Substitutions in a minibinder designed against a Paenibacillus MORN repeat variant

The target was a MORN repeat variant from Paenibacillus, possibly a single domain of the protein.

Target sequence: MEEINILSKEEVLLNGLEFTGDVCFDGDYGDQIFDKSIEDGGNPVTGLVYEKYRNGNLAHYCYYVDGVPDGAYVTYYADGKIEGFKRMRNGAIAGKSISWFKNGEIRSTSVS

Starting binder sequence: MKYELVIRPPSAGLDEEEIEKQAKHIVEVAKKYGIKNVLVYFLDEHGIVAKMVVKSKKEAKEIVKEVGWGYSMKKKR

In silico complex, binder last:
């Protein structure tokens, strides 16, 4: 019933904004993601944002609306295996959460 | 005038090897700028956080660029 949709790593890397360089937290409470600081003329990000481990593997991605998590948040182990999934709404977990062990077995599930 | 630079590298859950690599990388970069006092601690769902005091925005941005992860920064009074 509650299926999750996990983007391919290729789609994330092709379409997402990498959280590196000028990309930062800013805003009234310092908790929104901006494509660069407000002082430097940046804007809050709406869309897909990701980070990589130093080895180049995808570490996580999340959807944002005006710099606030809103949508799927997916995390990976450094070896590339999935570690977690969380549904986010307005910056908070709101829905299904799943975590996995490195061997691919489900570690936990919950619904908020 | 000083700034508090905060770097939150990618979460690795309970992967101790990756956490150690992340912390070591941040500390090594900070050392190049003469910063010896880097506070590294665990924030549950966010993984580790590294905080340091930098003397200018320019220094902070250079550190962030070399570290390769996103940041936050506040003026420290």
């Amino acid at each position: 019933m509650e299926e999750i949709n996990i983007l391919s790593k290729e789609e994330v890397l092709l379409n997402g904004l990498e959280f590196t360089g000028d990309v930062c937290f800013d805003g009234d409470y310092g908790d929104q993601i901006f494509d660069k600081s407000i002082e430097d003329g940046g804007n809050p990000v709406t869309g897909l944002v990701y980070e990589k481990y130093r080895n180049g593997n995808l570490a996580h991605y999340c959807y944002y609306v005006d710099g606030v998590p809103d949508g799927a948040y997916v995390t990976y182990y450094a070896d590339g295996k999935i570690e977690g999934f969380k549904r986010m709404r307005n910056g908070a977990i709101a829905g299904k959460s799943i975590s996995w062990f490195k061997n691919g077995e489900i570690r936990s599930t919950s619904v908020s | 005038m000083k700034y508090e630079l905060v770097i939150r590298p990618p979460s690795a859950g309970l992967d101790e090897e990756e956490i150690e690599k992340q912390a070591k990388h941040i500390v090594e970069v900070a050392k190049k700028y003469g910063i010896k006092n880097v506070l590294v601690y665990f924030l549950d769902e966010h993984g580790i956080v590294a905080k340091m005091v930098v003397k200018s925005k320019k220094e902070a941005k250079e550190i962030v660029k070399e570290v390769g992860w996103g940041y936050s920064m506040k003026k420290k009074r």

Every structure and every effect reported here was computed, not measured.

The first candidate combined S11E and S72D and, versus the starting design, was predicted to bind far worse. In that design, the backbone of binder loop residue Ser11 hydrogen-bonded to target Tyr53, and Ser72 in strand 4 packed against target Phe25. The candidate had no reliable pose. A carboxylate may be poorly suited to the face of Phe25, but the substitutions were not tested separately.

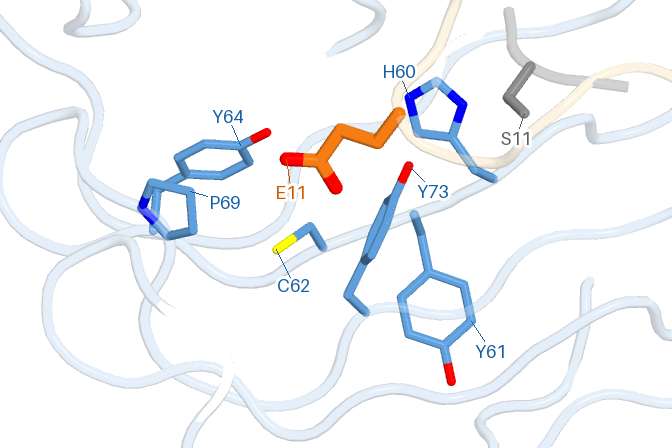
S11E laid onto the earlier pose near target His60, Tyr61 and Tyr64, with the old side chain gray, the new one orange and target residues blue. Dashes in these pictures mark polar contacts in a single prediction; the discussion ignores those that don't recur across predictions.

With E18K, the binder was expected to bind much less tightly. Glu18, in its first helix, had rested against target Tyr53 and Ala78, and the lysine variant could not be placed with confidence. The charge reversal may have been unfavorable near target Lys102.

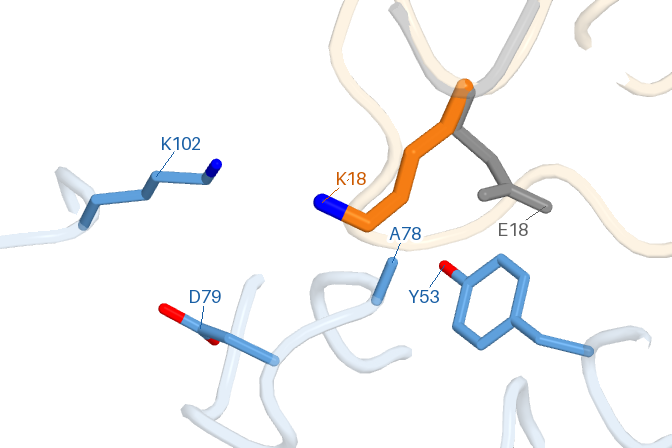
E18K laid onto the earlier pose, with target Tyr53, Ala78, Asp79 and Lys102.

For K57E with W69F, predicted binding deteriorated. Binder Lys57, in helix 2, had formed a salt bridge with target Glu39, while loop residue Trp69 hydrogen-bonded to the backbone of target Lys52 and packed against Arg54. Glutamate reverses the charge and phenylalanine lacks the indole NH, so either could have contributed. No dependable pose was obtained.

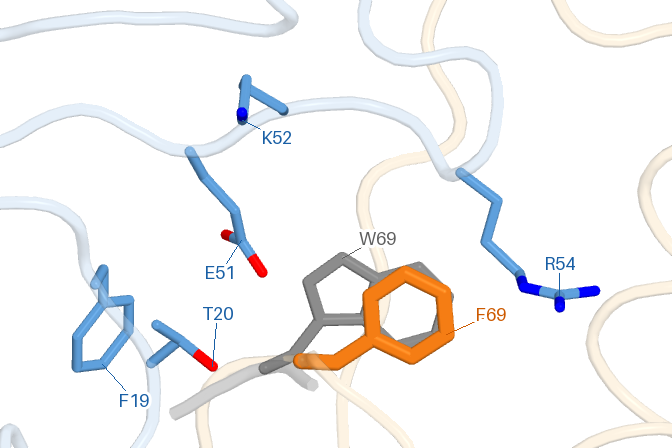
W69F with target Phe19, Thr20, Glu51, Lys52 and Arg54.

Versus the running best, still the starting design, Y71L was predicted to bind far worse. Binder Tyr71, in strand 4, had packed against target Cys24 and paired backbone to backbone with Phe25. Leucine can make the same backbone bond, yet the model found no convincing pose, suggesting that the tyrosine side chain helped hold the strand in place.

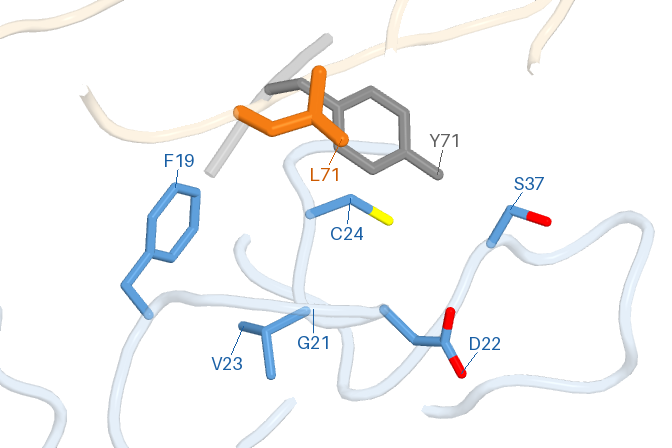
Y71L with target Gly21, Asp22, Val23 and Cys24.

With G70I, binding was expected to be much weaker. The backbone of binder loop residue Gly70 had hydrogen-bonded to that of target Phe19, and the variant's placement was uncertain. A bulky, branched side chain probably obstructed this close approach or restricted the loop's conformation.

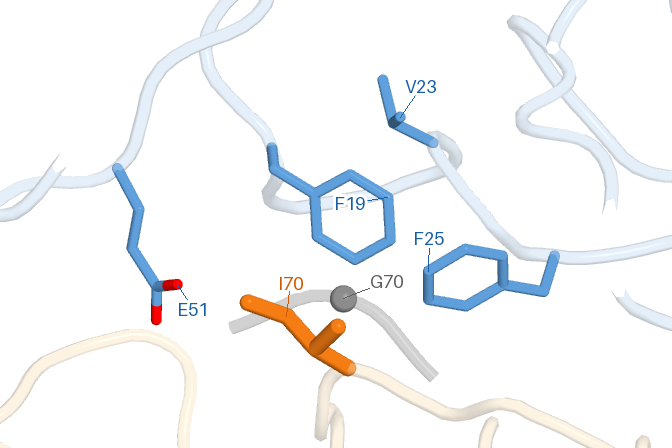
G70I with target Phe19, Val23, Phe25 and Glu51.

For D15S, predicted binding declined. Binder loop residue Asp15 had formed a salt bridge with target Lys102, which an uncharged serine cannot do. That pairing may have helped position the loop in this design, although the variant gave no trustworthy pose with which to check.

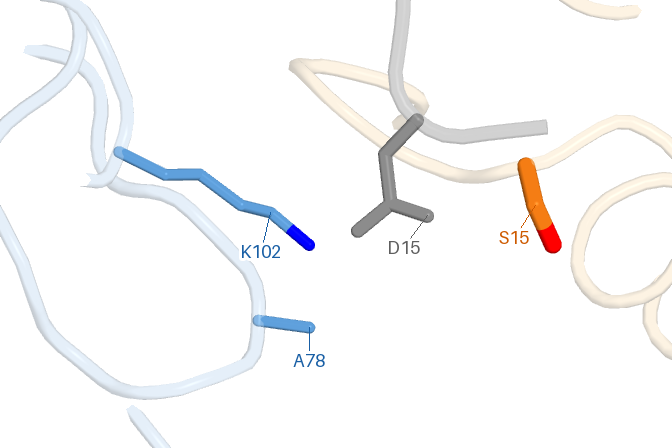
D15S with target Ala78 and Lys102.

Versus the running best, H25Y with G68S was predicted to bind better, and both substitutions were carried forward. In binder helix 1, Tyr25 packed against target Arg54 as histidine had, offering a larger ring to the arginine. In the loop, Ser68 packed against target Thr20, replacing the backbone hydrogen bond made by glycine.

Contacts also changed elsewhere. Binder Arg8 and Ala12 gained packing against target Phe25 and Thr75, respectively, and the backbone of Gly13 hydrogen-bonded to target Tyr53. Binder Asp15 lost its salt bridge, and Glu18 left target Tyr53 and Ala78, so these contacts were apparently dispensable in the new arrangement. The gain could not be assigned to either substitution alone.

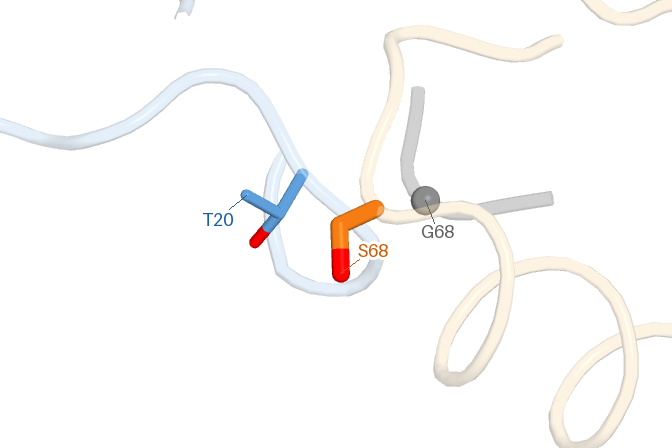
G68S with target Thr20.

With Y71F, the binder was expected to bind much less tightly. In the new running best, Tyr71 hydrogen-bonded to the backbone of target Gly21, packed against Gly21 and Cys24, and kept its backbone pairing with Phe25. Phenylalanine removed only the hydroxyl but left no reliable pose, implying that an aromatic ring alone was insufficient.

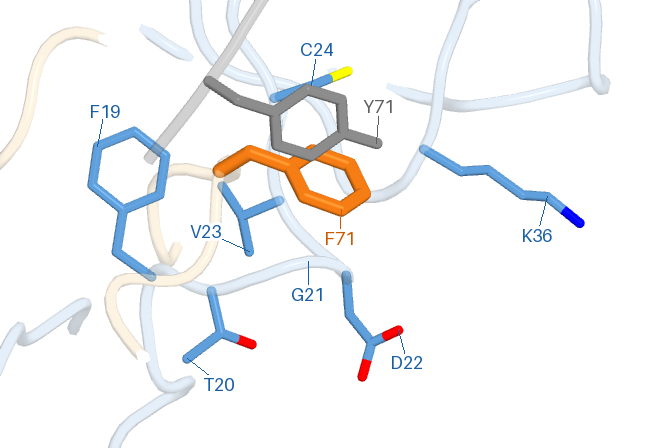
Y71F laid onto the earlier pose, with target Thr20, Gly21, Val23 and Cys24.

For Q22K, predicted binding deteriorated sharply, and the complex was not confidently modelled. Gln22, in binder helix 1, had only grazed target Tyr53, a contact too slight to explain the result. Repulsion between the new lysine and nearby target Arg54 was one possibility.

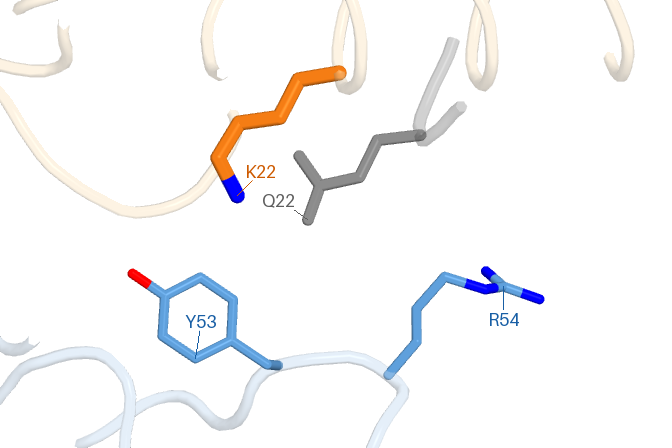
Q22K with target Tyr53 and Arg54.

Versus the running best, W69I was predicted to bind far worse. Binder Trp69 had packed against target Glu51 and Arg54 while hydrogen-bonding to the backbone of Lys52. The variant had no dependable pose. Isoleucine, like the earlier phenylalanine, is smaller and has no side-chain donor, which suggested that both the breadth of the indole and its NH could matter.

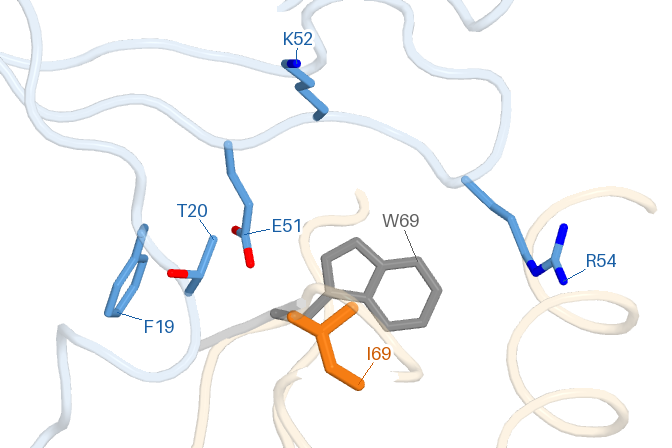
W69I laid onto the earlier pose, with target Glu51, Lys52 and Arg54.

With K2E and A12G, the binder was expected to bind about as tightly, and neither substitution was retained. Binder position 2 made no persistent target contact with either residue. Loop residue Ala12 had packed against target Thr75, whereas glycine only brushed Tyr53, Thr75, Tyr77 and Glu83. The pose shifted: binder Gly13 lost its hydrogen bond to target Tyr53, Leu14 left Tyr53 and Ala78, and Glu18 returned to Tyr53. This region appeared to allow alternative arrangements of similar quality.

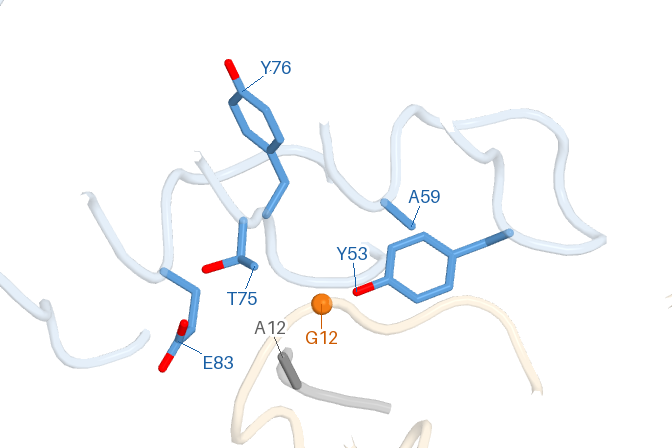
A12G with target Tyr53, Ala59, Thr75, Tyr76 and Glu83.

For K57L, predicted binding fell steeply. In the running best, binder Lys57 formed salt bridges with target Glu39 and Asp40. Leucine offers no charge to this acidic loop, and the candidate could not be placed reliably. As a lone substitution, it pointed to a need for positive charge here.

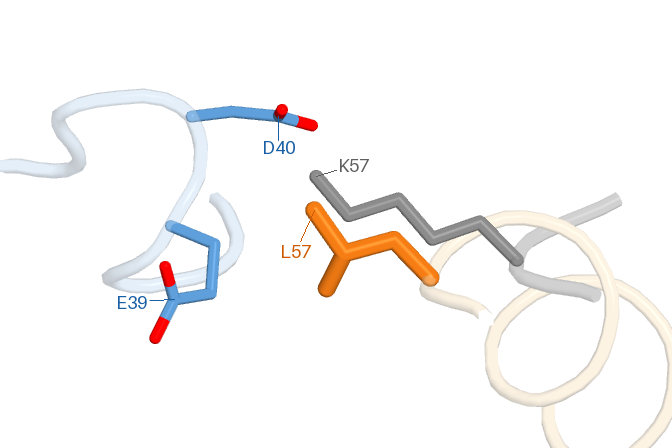
K57L with target Glu39 and Asp40.

Versus the running best, P10M was predicted to bind far worse. Binder loop residue Pro10 had nestled against target Glu51, Tyr53 and Ala59, and no convincing pose remained without it. Methionine is also nonpolar, so the loss more likely reflected proline's compact shape or its constraint on the backbone.

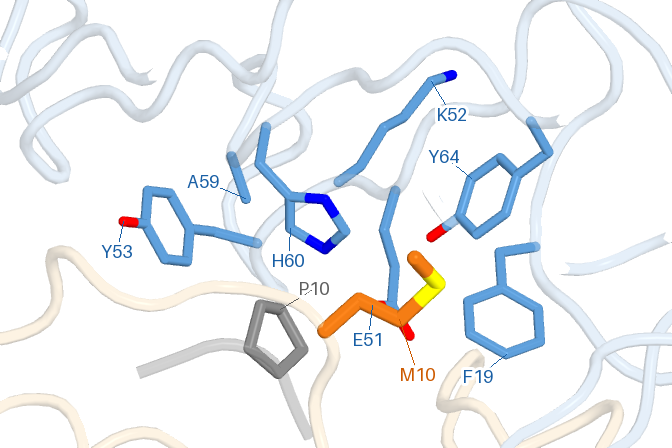
P10M laid onto the earlier pose, with target Glu51, Tyr53, Ala59 and His60.

With Y71E, binding was expected to be much weaker, and the pose was uncertain. Glutamate lacks the ring that binder Tyr71 laid against target Gly21 and Cys24, and its carboxylate cannot donate a hydrogen bond to a backbone carbonyl. Polarity alone apparently did not replace tyrosine.

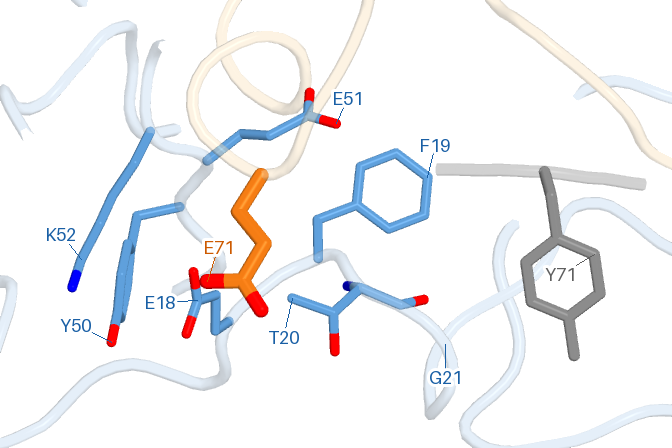
Y71E laid onto the earlier pose, with target Phe19, Thr20, Gly21 and Glu51.

For Y71I, predicted binding again deteriorated sharply, with no trustworthy pose. Isoleucine generally favors strands, but it has neither the reach nor the hydroxyl with which binder Tyr71 engaged target Gly21. Like leucine, it suggested that hydrophobic bulk was not enough.

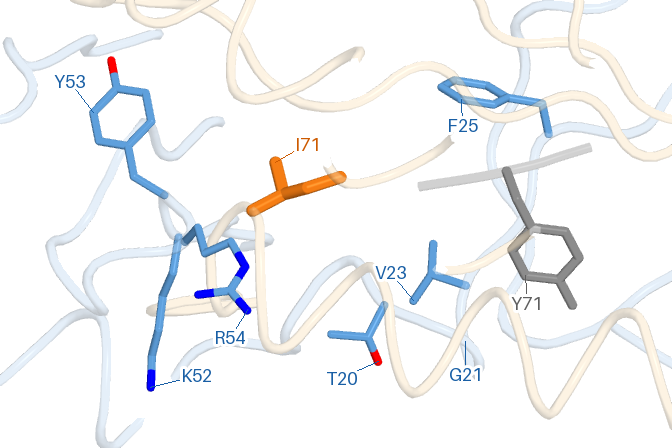
Y71I laid onto the earlier pose, with target Thr20, Gly21, Val23 and Phe25.

Versus the running best, K21E was predicted to bind better and was carried forward. Neither lysine nor glutamate at this position in binder helix 1 made a lasting contact with the target, so contacts did not explain the gain. Glutamate may have suited the binder's own helix, for example by pairing with neighboring lysines.

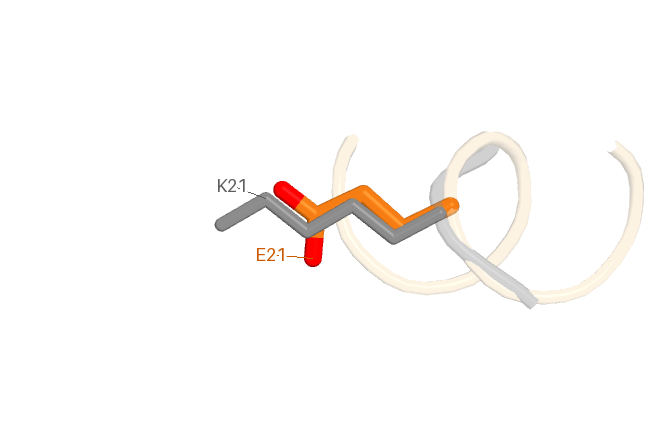
K21E, with no target residue close enough to be drawn.

With L43S added, the binder was expected to bind more tightly, and this candidate became the running best. Position 43, in binder strand 2, had no stable target contact before or after. Elsewhere, binder Gln22 gained a hydrogen bond to the backbone of target Arg54, and Trp69 ceased packing against target Glu51. The smaller side chain may have acted indirectly by letting the binder settle differently.

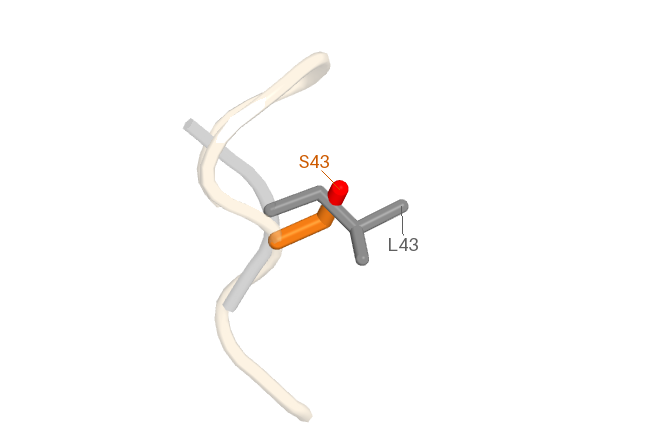
L43S, with no target residue close enough to be drawn.

For K57E with Y71W, predicted binding deteriorated markedly. Binder Trp71 preserved tyrosine's contacts with target Gly21, Cys24 and Phe25 and added a hydrogen bond to the backbone of Val23. Binder Glu57, however, lost the salt bridges to target Glu39 and Asp40 and placed a like charge beside Asp40. The bridges from binder Lys61 to target Asp22 and from binder Lys75 to target Glu39 also disappeared. Charge reversal was the likelier cause, consistent with the other Lys57 variants, but tryptophan was not tested alone.

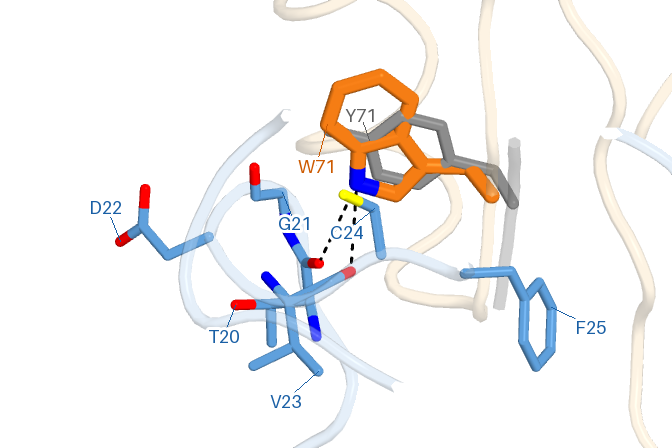
Y71W with target Gly21, Val23, Cys24 and Phe25.

Versus the running best, R8E was predicted to bind far worse. Binder loop residue Arg8 had packed against target Phe25, and the variant gave no reliable pose. Arginine's long chain and flat, cationic tip suit an aromatic ring, whereas a shorter, negative glutamate probably could not maintain that contact.

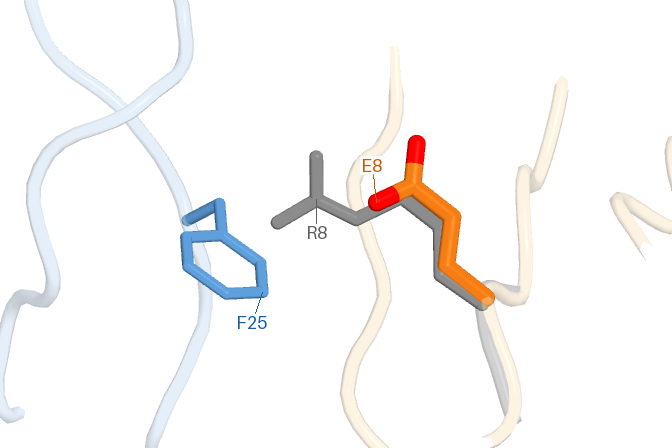
R8E laid onto the earlier pose, with target Phe25.

The best design overall carried K21E, H25Y, L43S and G68S. It was predicted to bind far better than the starting design, and its interface was modelled with confidence.

Final binder sequence: MKYELVIRPPSAGLDEEEIEEQAKYIVEVAKKYGIKNVLVYFSDEHGIVAKMVVKSKKEAKEIVKEVSWGYSMKKKR

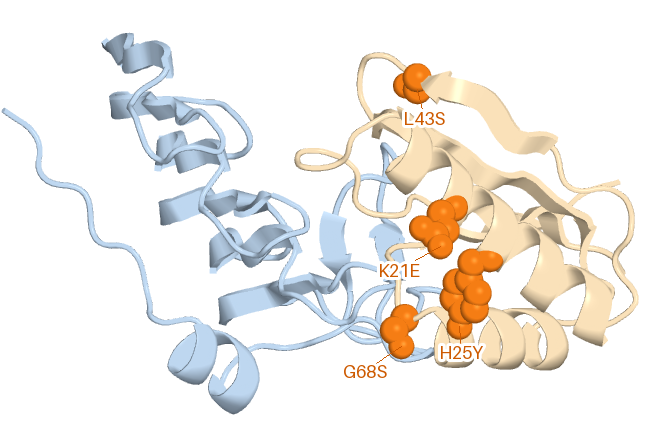
The final complex, with the target pale blue, the binder pale orange and the side chains that differ from the start as orange spheres.

The predictions favored a binder that paired strand 4 with the target backbone at Phe25. This arrangement was best served by Tyr71, with its ring against target Gly21 and Cys24 and its hydroxyl bonded to Gly21; an unobstructive Gly70, whose backbone bonded to target Glu51 in the final model; and Trp69, which engaged target Lys52 and Arg54. They also favored positive charge opposite target Asp22, Glu39 and Asp40, supplied by binder Lys57, Lys61 and Lys75, of which only Lys57 was varied.

Around target Tyr53, the preferred binder residues were a compact Pro10 and a neutral, hydrogen-bonding Gln22, with Gly13 and Leu14 adding contacts. Binder Arg8 and Ser72 covered target Phe25, and binder Tyr25, introduced together with Ser68, lay against target Arg54. Glu21 and Ser43 were favored without steady target contacts. The predictions argued against acidic residues facing target Phe25 or the acidic loop, lysine at binder positions 18 or 22, bulk at position 70, and smaller replacements for Trp69 or Tyr71.